# Side-chain recognition between a nanobody and a seven-in-absentia TRAF-like domain

The target is a seven-in-absentia protein TRAF-like domain-containing protein from Mesangiospermae.

Target sequence: MVFNCFGRQFCLHFEAFQLGMAPSYMAFLRFMGDDNEAKKFSYSLEVGGNGRKLIWQGIPRSIRDGHRKVRDSQDGAGLIIQRSLALYFSGGYRQELKLRVTGRILKEE

Starting nanobody sequence: QLQLVESGGGLVQAGGSMRLSCAASRNIVNYLVGWHRQAPGKQRELVAKIVYGITAYWDSVKGRFTISRDNTKNTVYLQMNSLKVEDTAVYYCAAIGFSSQTRYWGQGTQVTVSS

Modelled complex:
């Protein structure tokens, strides 16, 4: 999903991975530009359901940063959600994943 | 209103170290916090920022400066090592909340690096 903000383009990524034995997802923004430009921005992501929510904040990844792993723990890669929690946010009774992710972008000058 | 107060500046020899502090008047855990500097005759530039525990550094200071925060003290630090004469500037702390998008500035602290 692509956002236009501050005259620049950002892409929301949603990637599956294993966190130890736990199937998990990561949501994060990529920035259509280089690292020096990307670090001028910060963002927050929120996901929730059934009266609960998670909020994560970070710095968007440059689209040129294609070789980084989806996640190594507390390295600030993105919003991490275990699959069981994602299903709980989707209504708790469903086999299918329905998440509402909202966010906000800030620009540093 | 959020108030920010910088401290720790002063005179230091090139190659030396210095630690700046930015004390906030209330909890800043959900704020983006950055250190900016302004050398004489130059535009203010961001040199380091922290969002939660995620840090970013600009090339002029990367590997020499470290930003960190202590949320129990509502304080953000800038550890400056291997200081150079070109690091001489007034250093400002700034904080932005994601909801309000209001930017708050401190009054600045002078850092002077002598050769």
């Amino acid at each position: 999903m692509v956002f236009n903000c501050f005259g620049r383009q950002f892409c929301l990524h949603f990637e599956a991975f294993q966190l130890g034995m736990a199937p998990s997802y990561m949501a994060f923004l990529r920035f259509m530009g280089d690292d020096n430009e990307a670090k001028k921005f910060s963002y927050s992501l929120e996901v929730g359901g059934n009266g609960r929510k998670l909020i994560w904040q970070g710095i968007p990844r440059s689209i040129r940063d294609g070789h980084r792993k989806v996640r190594d723990s507390q390295d600030g890669a993105g919003l991490i959600i275990q699959r069981s929690l994602a299903l709980y946010f989707s209504g708790g009774y469903r086999q299918e994943l329905k998440l509402r992710v909202t966010g906000r972008i800030l620009k540093e000058e | 209103q959020l108030q920010l107060v910088e401290s720790g500046g002063g005179l230091v020899q090139a190659g030396g170290s210095m630690r700046l502090s930015c004390a906030a008047s209330r909890n800043i855990v959900n704020y983006l916090v950055g250190w900016h500097r302004q050398a004489p005759g130059k535009q203010r530039e961001l040199v380091a920022k922290i969002v939660y525990g995620i840090t970013a550094y600009w090339d002029s200071v990367k590997g020499r400066f470290t930003i960190s925060r202590d949320n129990t003290k509502n304080t953000v630090y800038l550890q400056m090592n291997s200081l150079k004469v070109e690091d001489t500037a007034v250093y400002y702390c700034a904080a932005i909340g994601f909801s309000s998008q209001t930017r708050y500035w401190g009054q600045g602290t002078q850092v002077t690096v002598s050769s």

All structures and binding outcomes here are computed predictions, with no measurements behind them.

## Design 1: Trp58Tyr

The predicted binding call for Trp58Tyr is a loss. In the parent sequence, Trp58 of the binder's CDR2 loop rests against Lys39 in a target helix. Tyrosine keeps an aromatic ring, yet the variant cannot be placed reliably on the target. The broader indole may cover the lysine's hydrocarbon chain better.

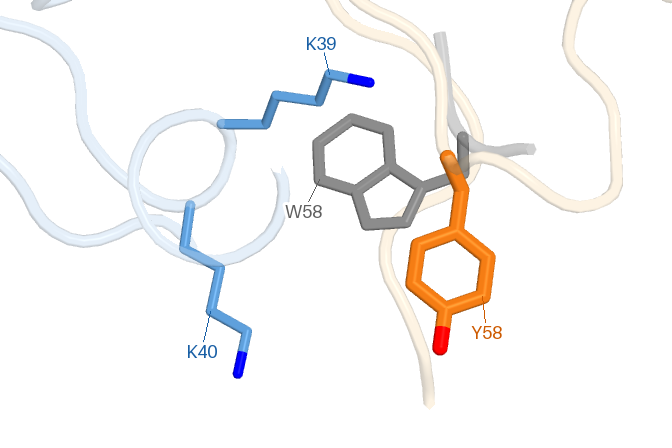
Trp58Tyr, with the old side chain in gray, the new one in orange, and target Lys39 and Lys40 in blue. In every panel, a dashed line is a polar contact in that particular model; a bond that most other predictions lack is treated as absent in the text.

## Design 2: Trp58Ala

With Trp58Ala in place, the nanobody is expected to bind less well. Alanine removes the entire ring system that meets target Lys39, and no dependable binding mode emerges. A methyl group is probably too short to make that contact.

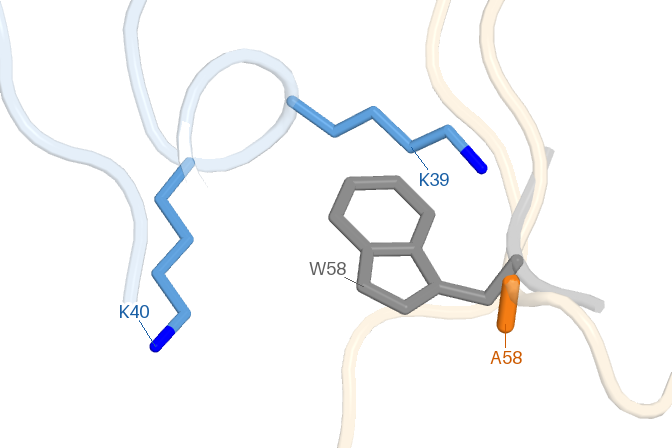
Trp58Ala beside target Lys39 and Lys40.

## Design 3: Trp58Glu

The modelled effect of Trp58Glu on binding is a reduction. Glutamate could in principle pair with target Lys39, but the complex is too uncertain to show this. Binder Asp59 already forms a salt bridge with that lysine, so a second acid may be worth less than the lost packing. Trp58 stays.

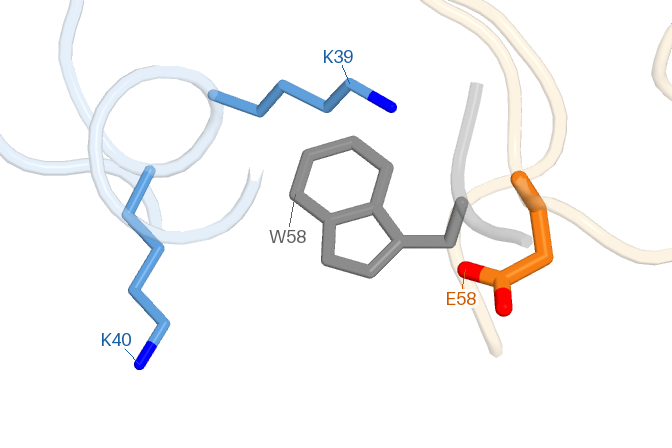
Trp58Glu near target Lys39 and Lys40.

## Design 4: Gln101Tyr

Predicted affinity for the Gln101Tyr variant goes down. Gln101 in CDR3 lies against Leu106 on a target strand. An aromatic ring can suit a leucine neighbour, but this variant has no well-defined placement. Excess bulk is one possible reason, and the mutation is dropped.

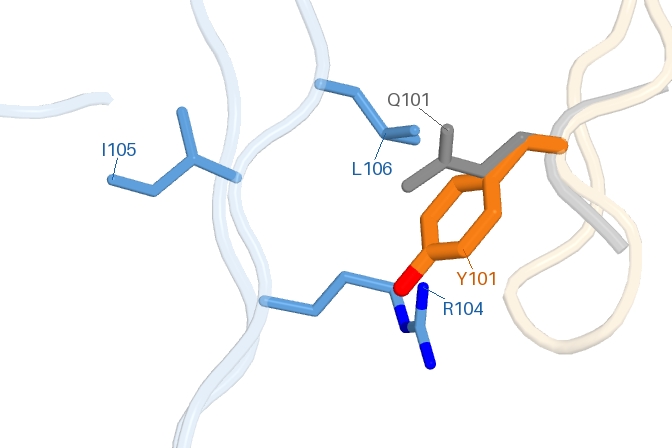
Gln101Tyr, laid onto the parent's pose, with target Arg104, Ile105 and Leu106.

## Design 5: Tyr57Gly

For Tyr57Gly, the computed verdict on binding is a loss. Tyr57 in CDR2 hydrogen-bonds to target Lys39 through its backbone. Glycine retains those backbone atoms, but the variant's orientation is unresolved. Its flexibility may loosen the segment that presents the bond. The starting sequence remains the parent.

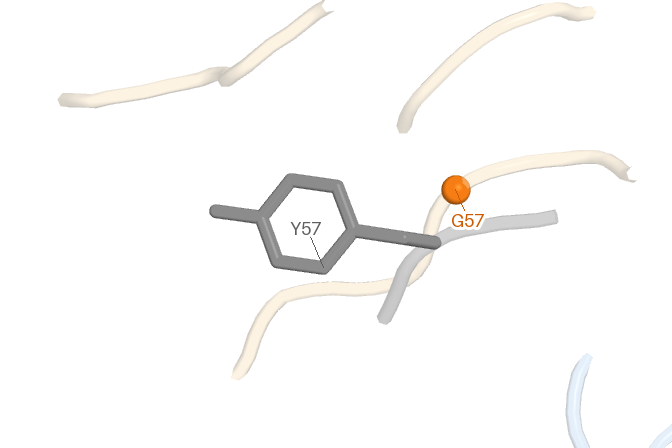
Tyr57Gly, with no target residue close enough to be drawn.

## Design 6: Ile54Ser

Carrying Ile54Ser, the nanobody is predicted to bind better. Ile54 in CDR2 contacts target Trp56, Ile59 and Gly76, whereas serine sits against Gly58 and Ile59. A small polar residue may fit more comfortably by this strand, where glycine leaves the backbone accessible, although no new hydrogen bond appears. Ile54Ser enters the parent sequence.

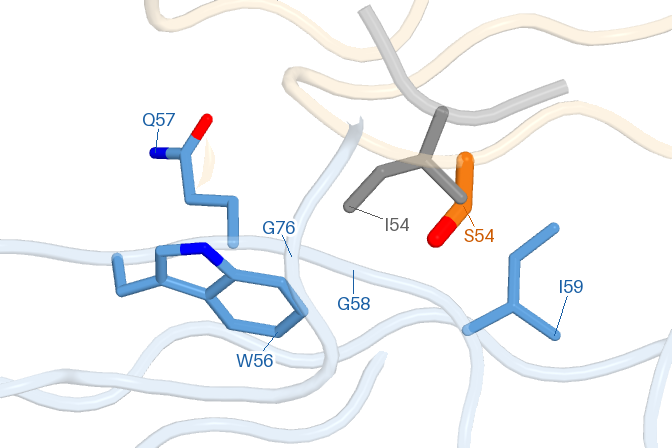
Ile54Ser with target Trp56, Gln57, Gly58, Ile59 and Gly76.

## Design 7: Val29His + Lys49Phe + Phe98Glu

Judged against the parent sequence, Val29His + Lys49Phe + Phe98Glu brings a large reduction in predicted binding. Val29 in CDR1 only grazes target Gln57, but the other two residues are deeply engaged. Lys49 in CDR2 hydrogen-bonds to target Ser42 and the backbone of Lys39 and Phe41, and touches Ile59. Phe98 in CDR3 covers target Ser42, Tyr43, Ser44, Gln57 and Leu106, while its backbone bonds to Arg104.

No credible complex is found for the variant. Phenylalanine cannot donate lysine's side-chain hydrogen bonds, and glutamate puts charge where a ring was packed, but their separate costs are unknown. The set is discarded.

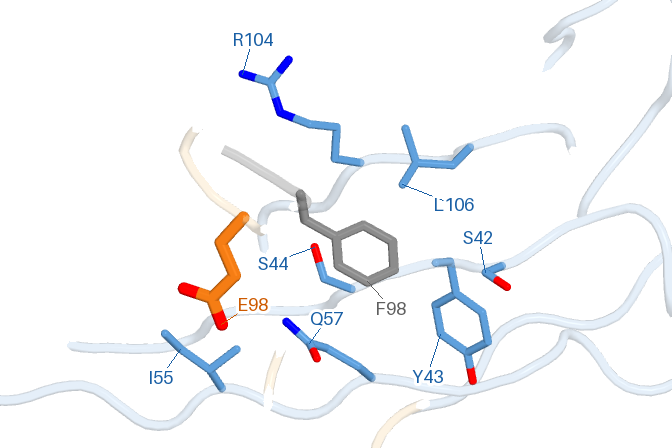
Phe98Glu, laid onto the parent's pose, among target residues including Ser42, Tyr43, Ser44, Gln57 and Leu106.

## Design 8: Tyr52Pro + Tyr57Pro + Ser99Asp

Predicted affinity for Tyr52Pro + Tyr57Pro + Ser99Asp falls steeply. In the parent, CDR2 Tyr52 leans on target Trp56 and Gln57, binder Tyr57 makes its backbone bond to target Lys39, and CDR3 Ser99 brushes target Arg104. The new contacts cannot be assigned with confidence. Proline restricts the backbone and lacks an amide hydrogen, so a pair of them could distort CDR2, though no single mutation can be blamed. None is kept.

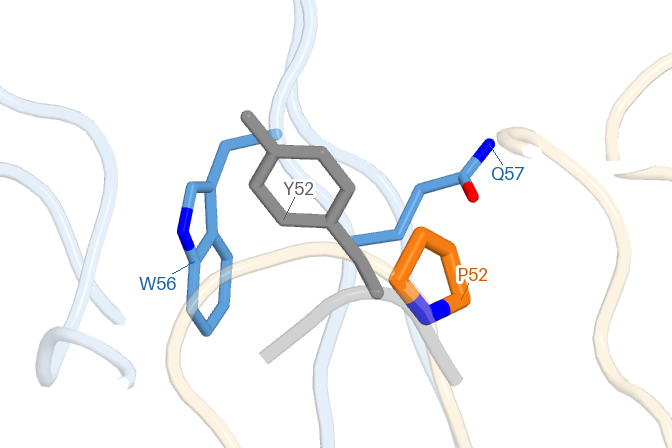
Tyr52Pro, superimposed on the parent's pose, beside target Trp56 and Gln57.

## Design 9: Lys49Ile

The predicted binding call for Lys49Ile is a large loss. Isoleucine has no ammonium group to bond with target Ser42 or the backbone of Lys39 and Phe41, and the variant finds no settled position. This single change suggests that the lysine's polar network anchors the interface. Lys49 is retained.

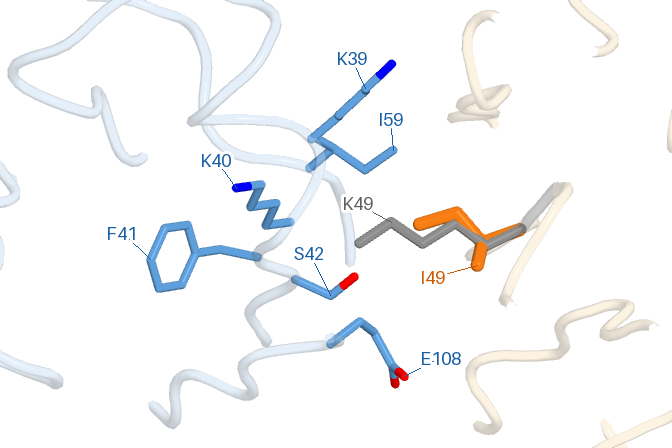
Lys49Ile, laid onto the parent's pose, with target Lys39, Lys40, Phe41, Ser42, Ile59 and Glu108.

## Design 10: Asn30Gln

With Asn30Gln in place, the nanobody is expected to bind about as well as before. Both residues at this CDR1 position hydrogen-bond to target Gln57 through their own backbone, which probably explains why an extra methylene matters little. The parent keeps Asn30.

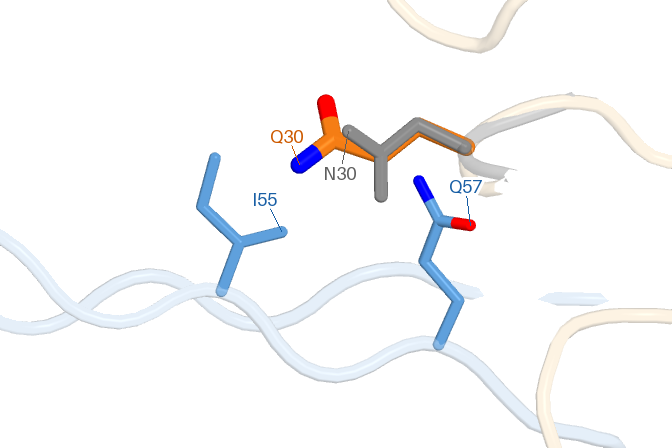
Asn30Gln near target Ile55 and Gln57.

## Design 11: Lys49Tyr

The computed effect of Lys49Tyr on binding is a reduction. The bonds to target Lys39, Phe41 and Ser42 disappear, and the nanobody adopts a different pose. There the tyrosine contacts target Leu54 and Ile80 and bonds to the Ile80 backbone. These new interactions apparently fail to replace the lysine's network, and the parent is unchanged.

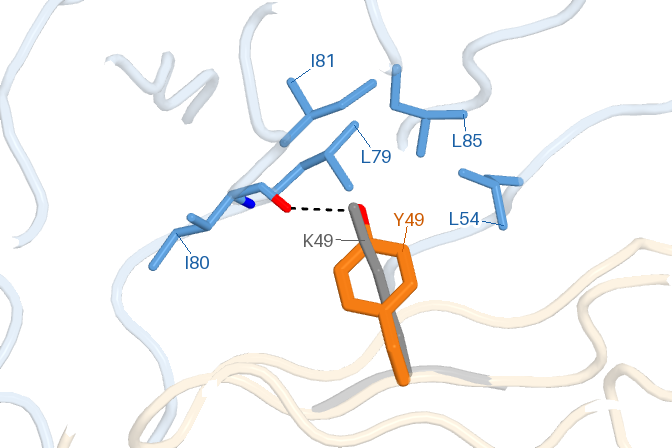
Lys49Tyr, with the old binder laid onto the new pose, near target Leu54, Leu79, Ile80, Ile81 and Leu85.

## Design 12: Val51Leu + Gly53Asn + Phe98Trp

Predicted affinity for Val51Leu + Gly53Asn + Phe98Trp drops sharply. In the parent's CDR2, Val51 meets target Gln57 and Gly58, and Gly53 just reaches target Gly76. Binder Phe98 lies across the target's strands. Every replacement is larger, and the resulting complex is poorly defined. Crowding is plausible, but its source cannot be isolated. All three mutations are set aside.

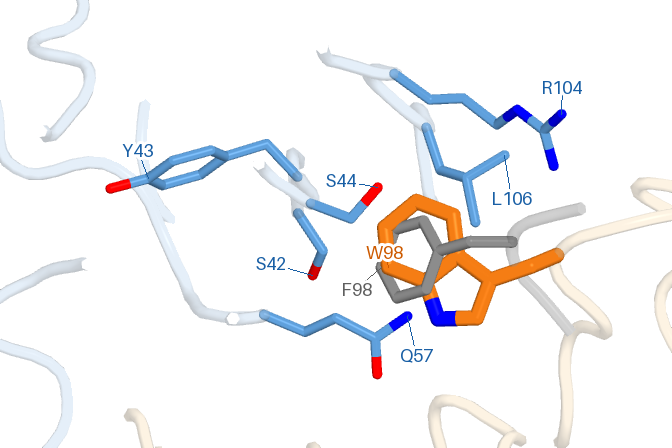
Phe98Trp with target Ser42, Tyr43, Ser44, Gln57, Arg104 and Leu106.

## Design 13: Leu32Asp

For Leu32Asp, the modelled verdict on binding is a loss. Leu32 in CDR1 rests against target Glu108. Aspartate contacts and hydrogen-bonds to target Ser42, but brings a negative charge close to that glutamate.

Elsewhere, binder Ala56 gains contact with target Lys39, while binder Arg103 gains packing against target Glu108 and a bond to the Lys107 backbone. Repulsion and the cost of desolvating a carboxylate may outweigh these additions, so Leu32 stays.

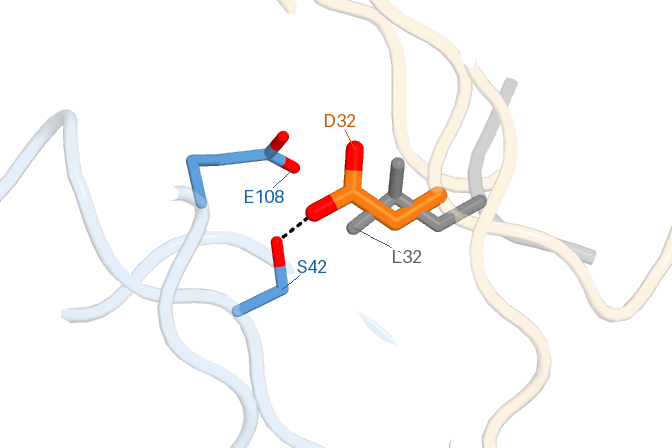
Leu32Asp with target Ser42 and Glu108.

## Design 14: Tyr52Trp

Carrying Tyr52Trp, the nanobody is predicted to bind much as the parent does. Tyrosine touches target Trp56 and Gln57, whereas tryptophan keeps only the Trp56 contact. The larger ring seems to offer no net benefit and is not adopted.

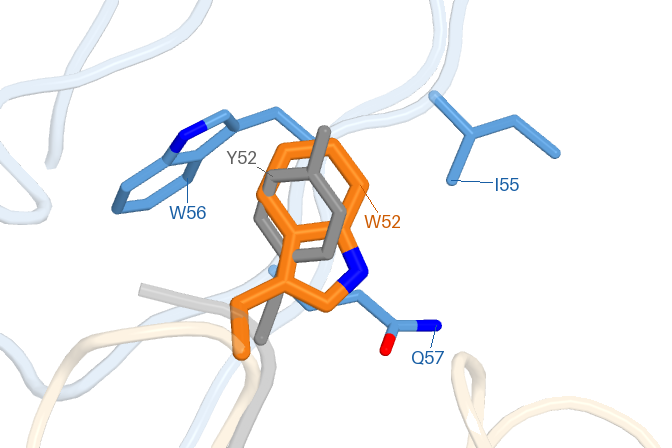
Tyr52Trp beside target Ile55, Trp56 and Gln57.

## Design 15: Tyr52Gly

Judged against the parent sequence, Tyr52Gly improves predicted binding. The ring's packing against target Trp56 and Gln57 gives way to a glancing contact with Gln57, so the contacts do not explain the gain. Glycine may let CDR2 adopt a less strained shape. Tyr52Gly joins Ile54Ser in the parent sequence.

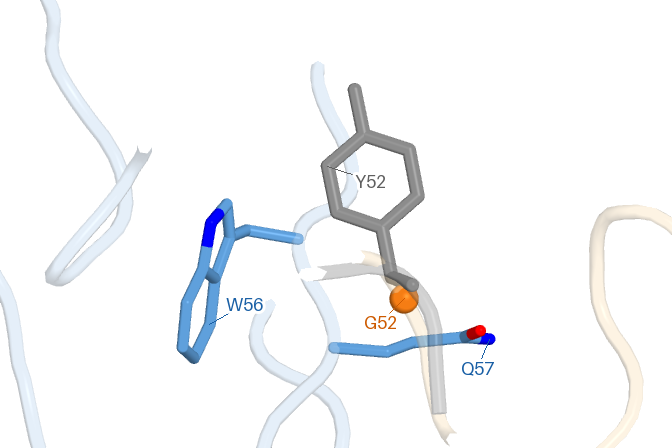
Tyr52Gly beside target Trp56 and Gln57.

## Design 16: Phe98Gln

Predicted affinity for the Phe98Gln variant falls far below the parent's. Glutamine only skims target Gln57 and Arg104, giving up the packing against Ser42, Tyr43, Ser44 and Leu106 and the backbone bond to Arg104. Binder Leu32 also loses contact with target Ser42, as does binder Gln101 with target Leu106. The flat, rigid ring thus appears both to cover the strand surface and to seat neighbouring residues. Phe98 is retained.

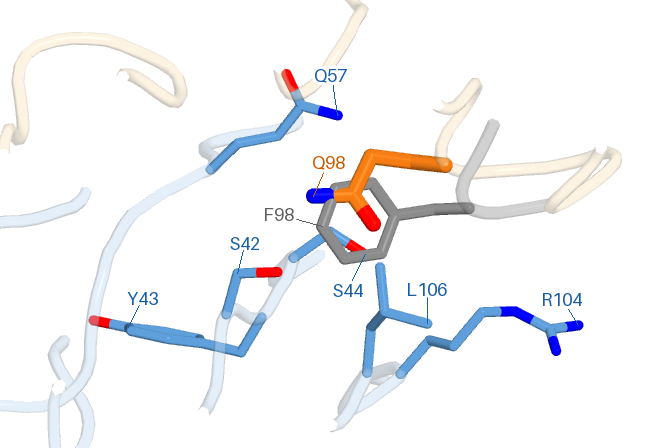
Phe98Gln with target Ser42, Tyr43, Ser44, Gln57, Arg104 and Leu106.

## Design 17: Trp58Glu in the current parent

The computed binding call for Trp58Glu, now alongside binder Gly52 and Ser54, is a large loss. In this parent the tryptophan lies against both Lys39 and Lys40 of the target. Glutamate makes no persistent target contact, despite its complementary charge. These lysines seem to serve position 58 mainly as a packing surface, and Trp58 again stays.

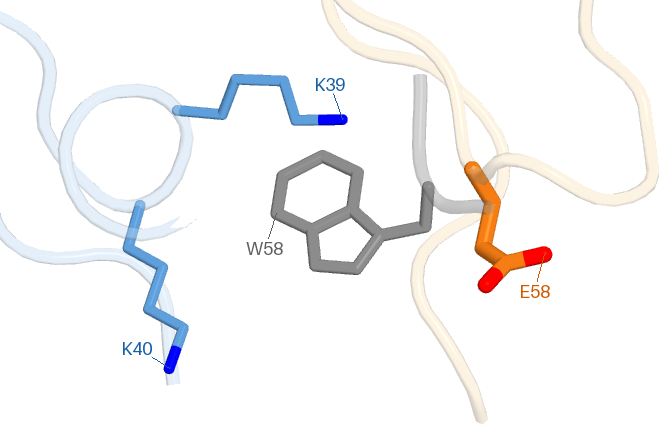
Trp58Glu with target Lys39 and Lys40.

## Design 18: Ile96Thr + Ser99Glu + Gln101Ala

With Ile96Thr + Ser99Glu + Gln101Ala in CDR3, the nanobody is expected to bind better. Binder Ile96 makes only marginal contact with target Leu106 and Glu108, whereas threonine settles against Leu106. At position 99, serine's backbone bond to target Arg104 gives way to a glutamate salt bridge, although the new charge also lies near target Glu46. Alanine at 101 gives up most of the contact with target Leu106, and binder Leu32 no longer rests on target Glu108.

The salt bridge and the repacking around the leucine may both help, but neither is tested alone. All three mutations are kept.

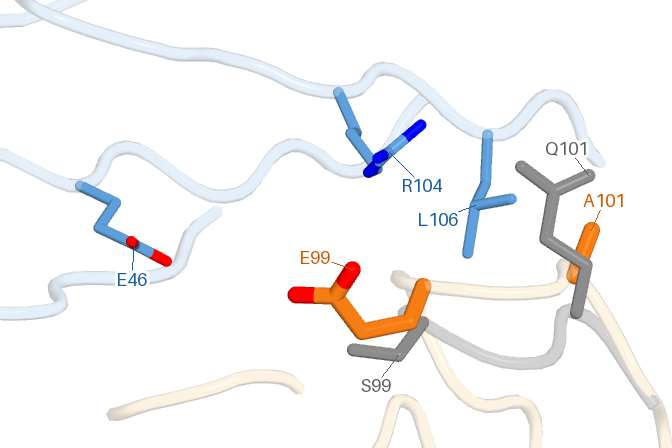
Ser99Glu + Gln101Ala with target Glu46, Arg104 and Leu106.

## The resulting sequence

The best design overall is Design 18, which carries Tyr52Gly + Ile54Ser + Ile96Thr + Ser99Glu + Gln101Ala. Its predicted binding is far better than that of the starting sequence, and its interface is modelled with confidence.

Final nanobody sequence: QLQLVESGGGLVQAGGSMRLSCAASRNIVNYLVGWHRQAPGKQRELVAKIVGGSTAYWDSVKGRFTISRDNTKNTVYLQMNSLKVEDTAVYYCAATGFESATRYWGQGTQVTVSS

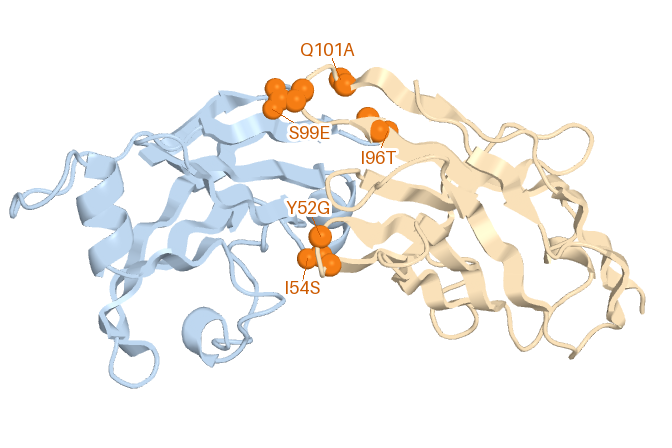
The whole final complex, with the target in pale blue, the binder in pale orange, and side chains that differ from the start as orange spheres.

## What this target wants from a binder

The predictions favor three binder anchors. Lysine at 49 supplies hydrogen bonds to target Ser42 and the backbone of Lys39 and Phe41. Phenylalanine at 98 covers the target's strands around Ser42, Ser44, Gln57 and Leu106. Tryptophan at 58 offers a broad face to target Lys39.

Around these anchors, the favored design pairs binder Asp59, Glu99 and Arg103 with target Lys39, Arg104 and Glu108, respectively. It also keeps the backbone bonds of binder Asn30 and Tyr57 and the compact packing of Val51. Small residues are favored in CDR2, with glycine at 52 and serine at 54. Thr96, Glu99 and Ala101 in CDR3 are supported only as a group.

The predictions disfavor replacing the anchors, even by another aromatic at 58, as well as aspartate at 32, glycine at 57 and tyrosine at 101. Prolines in CDR2 and added bulk at 51, 53 and 98 also warrant caution, though they fare badly only in the combinations where they are tried.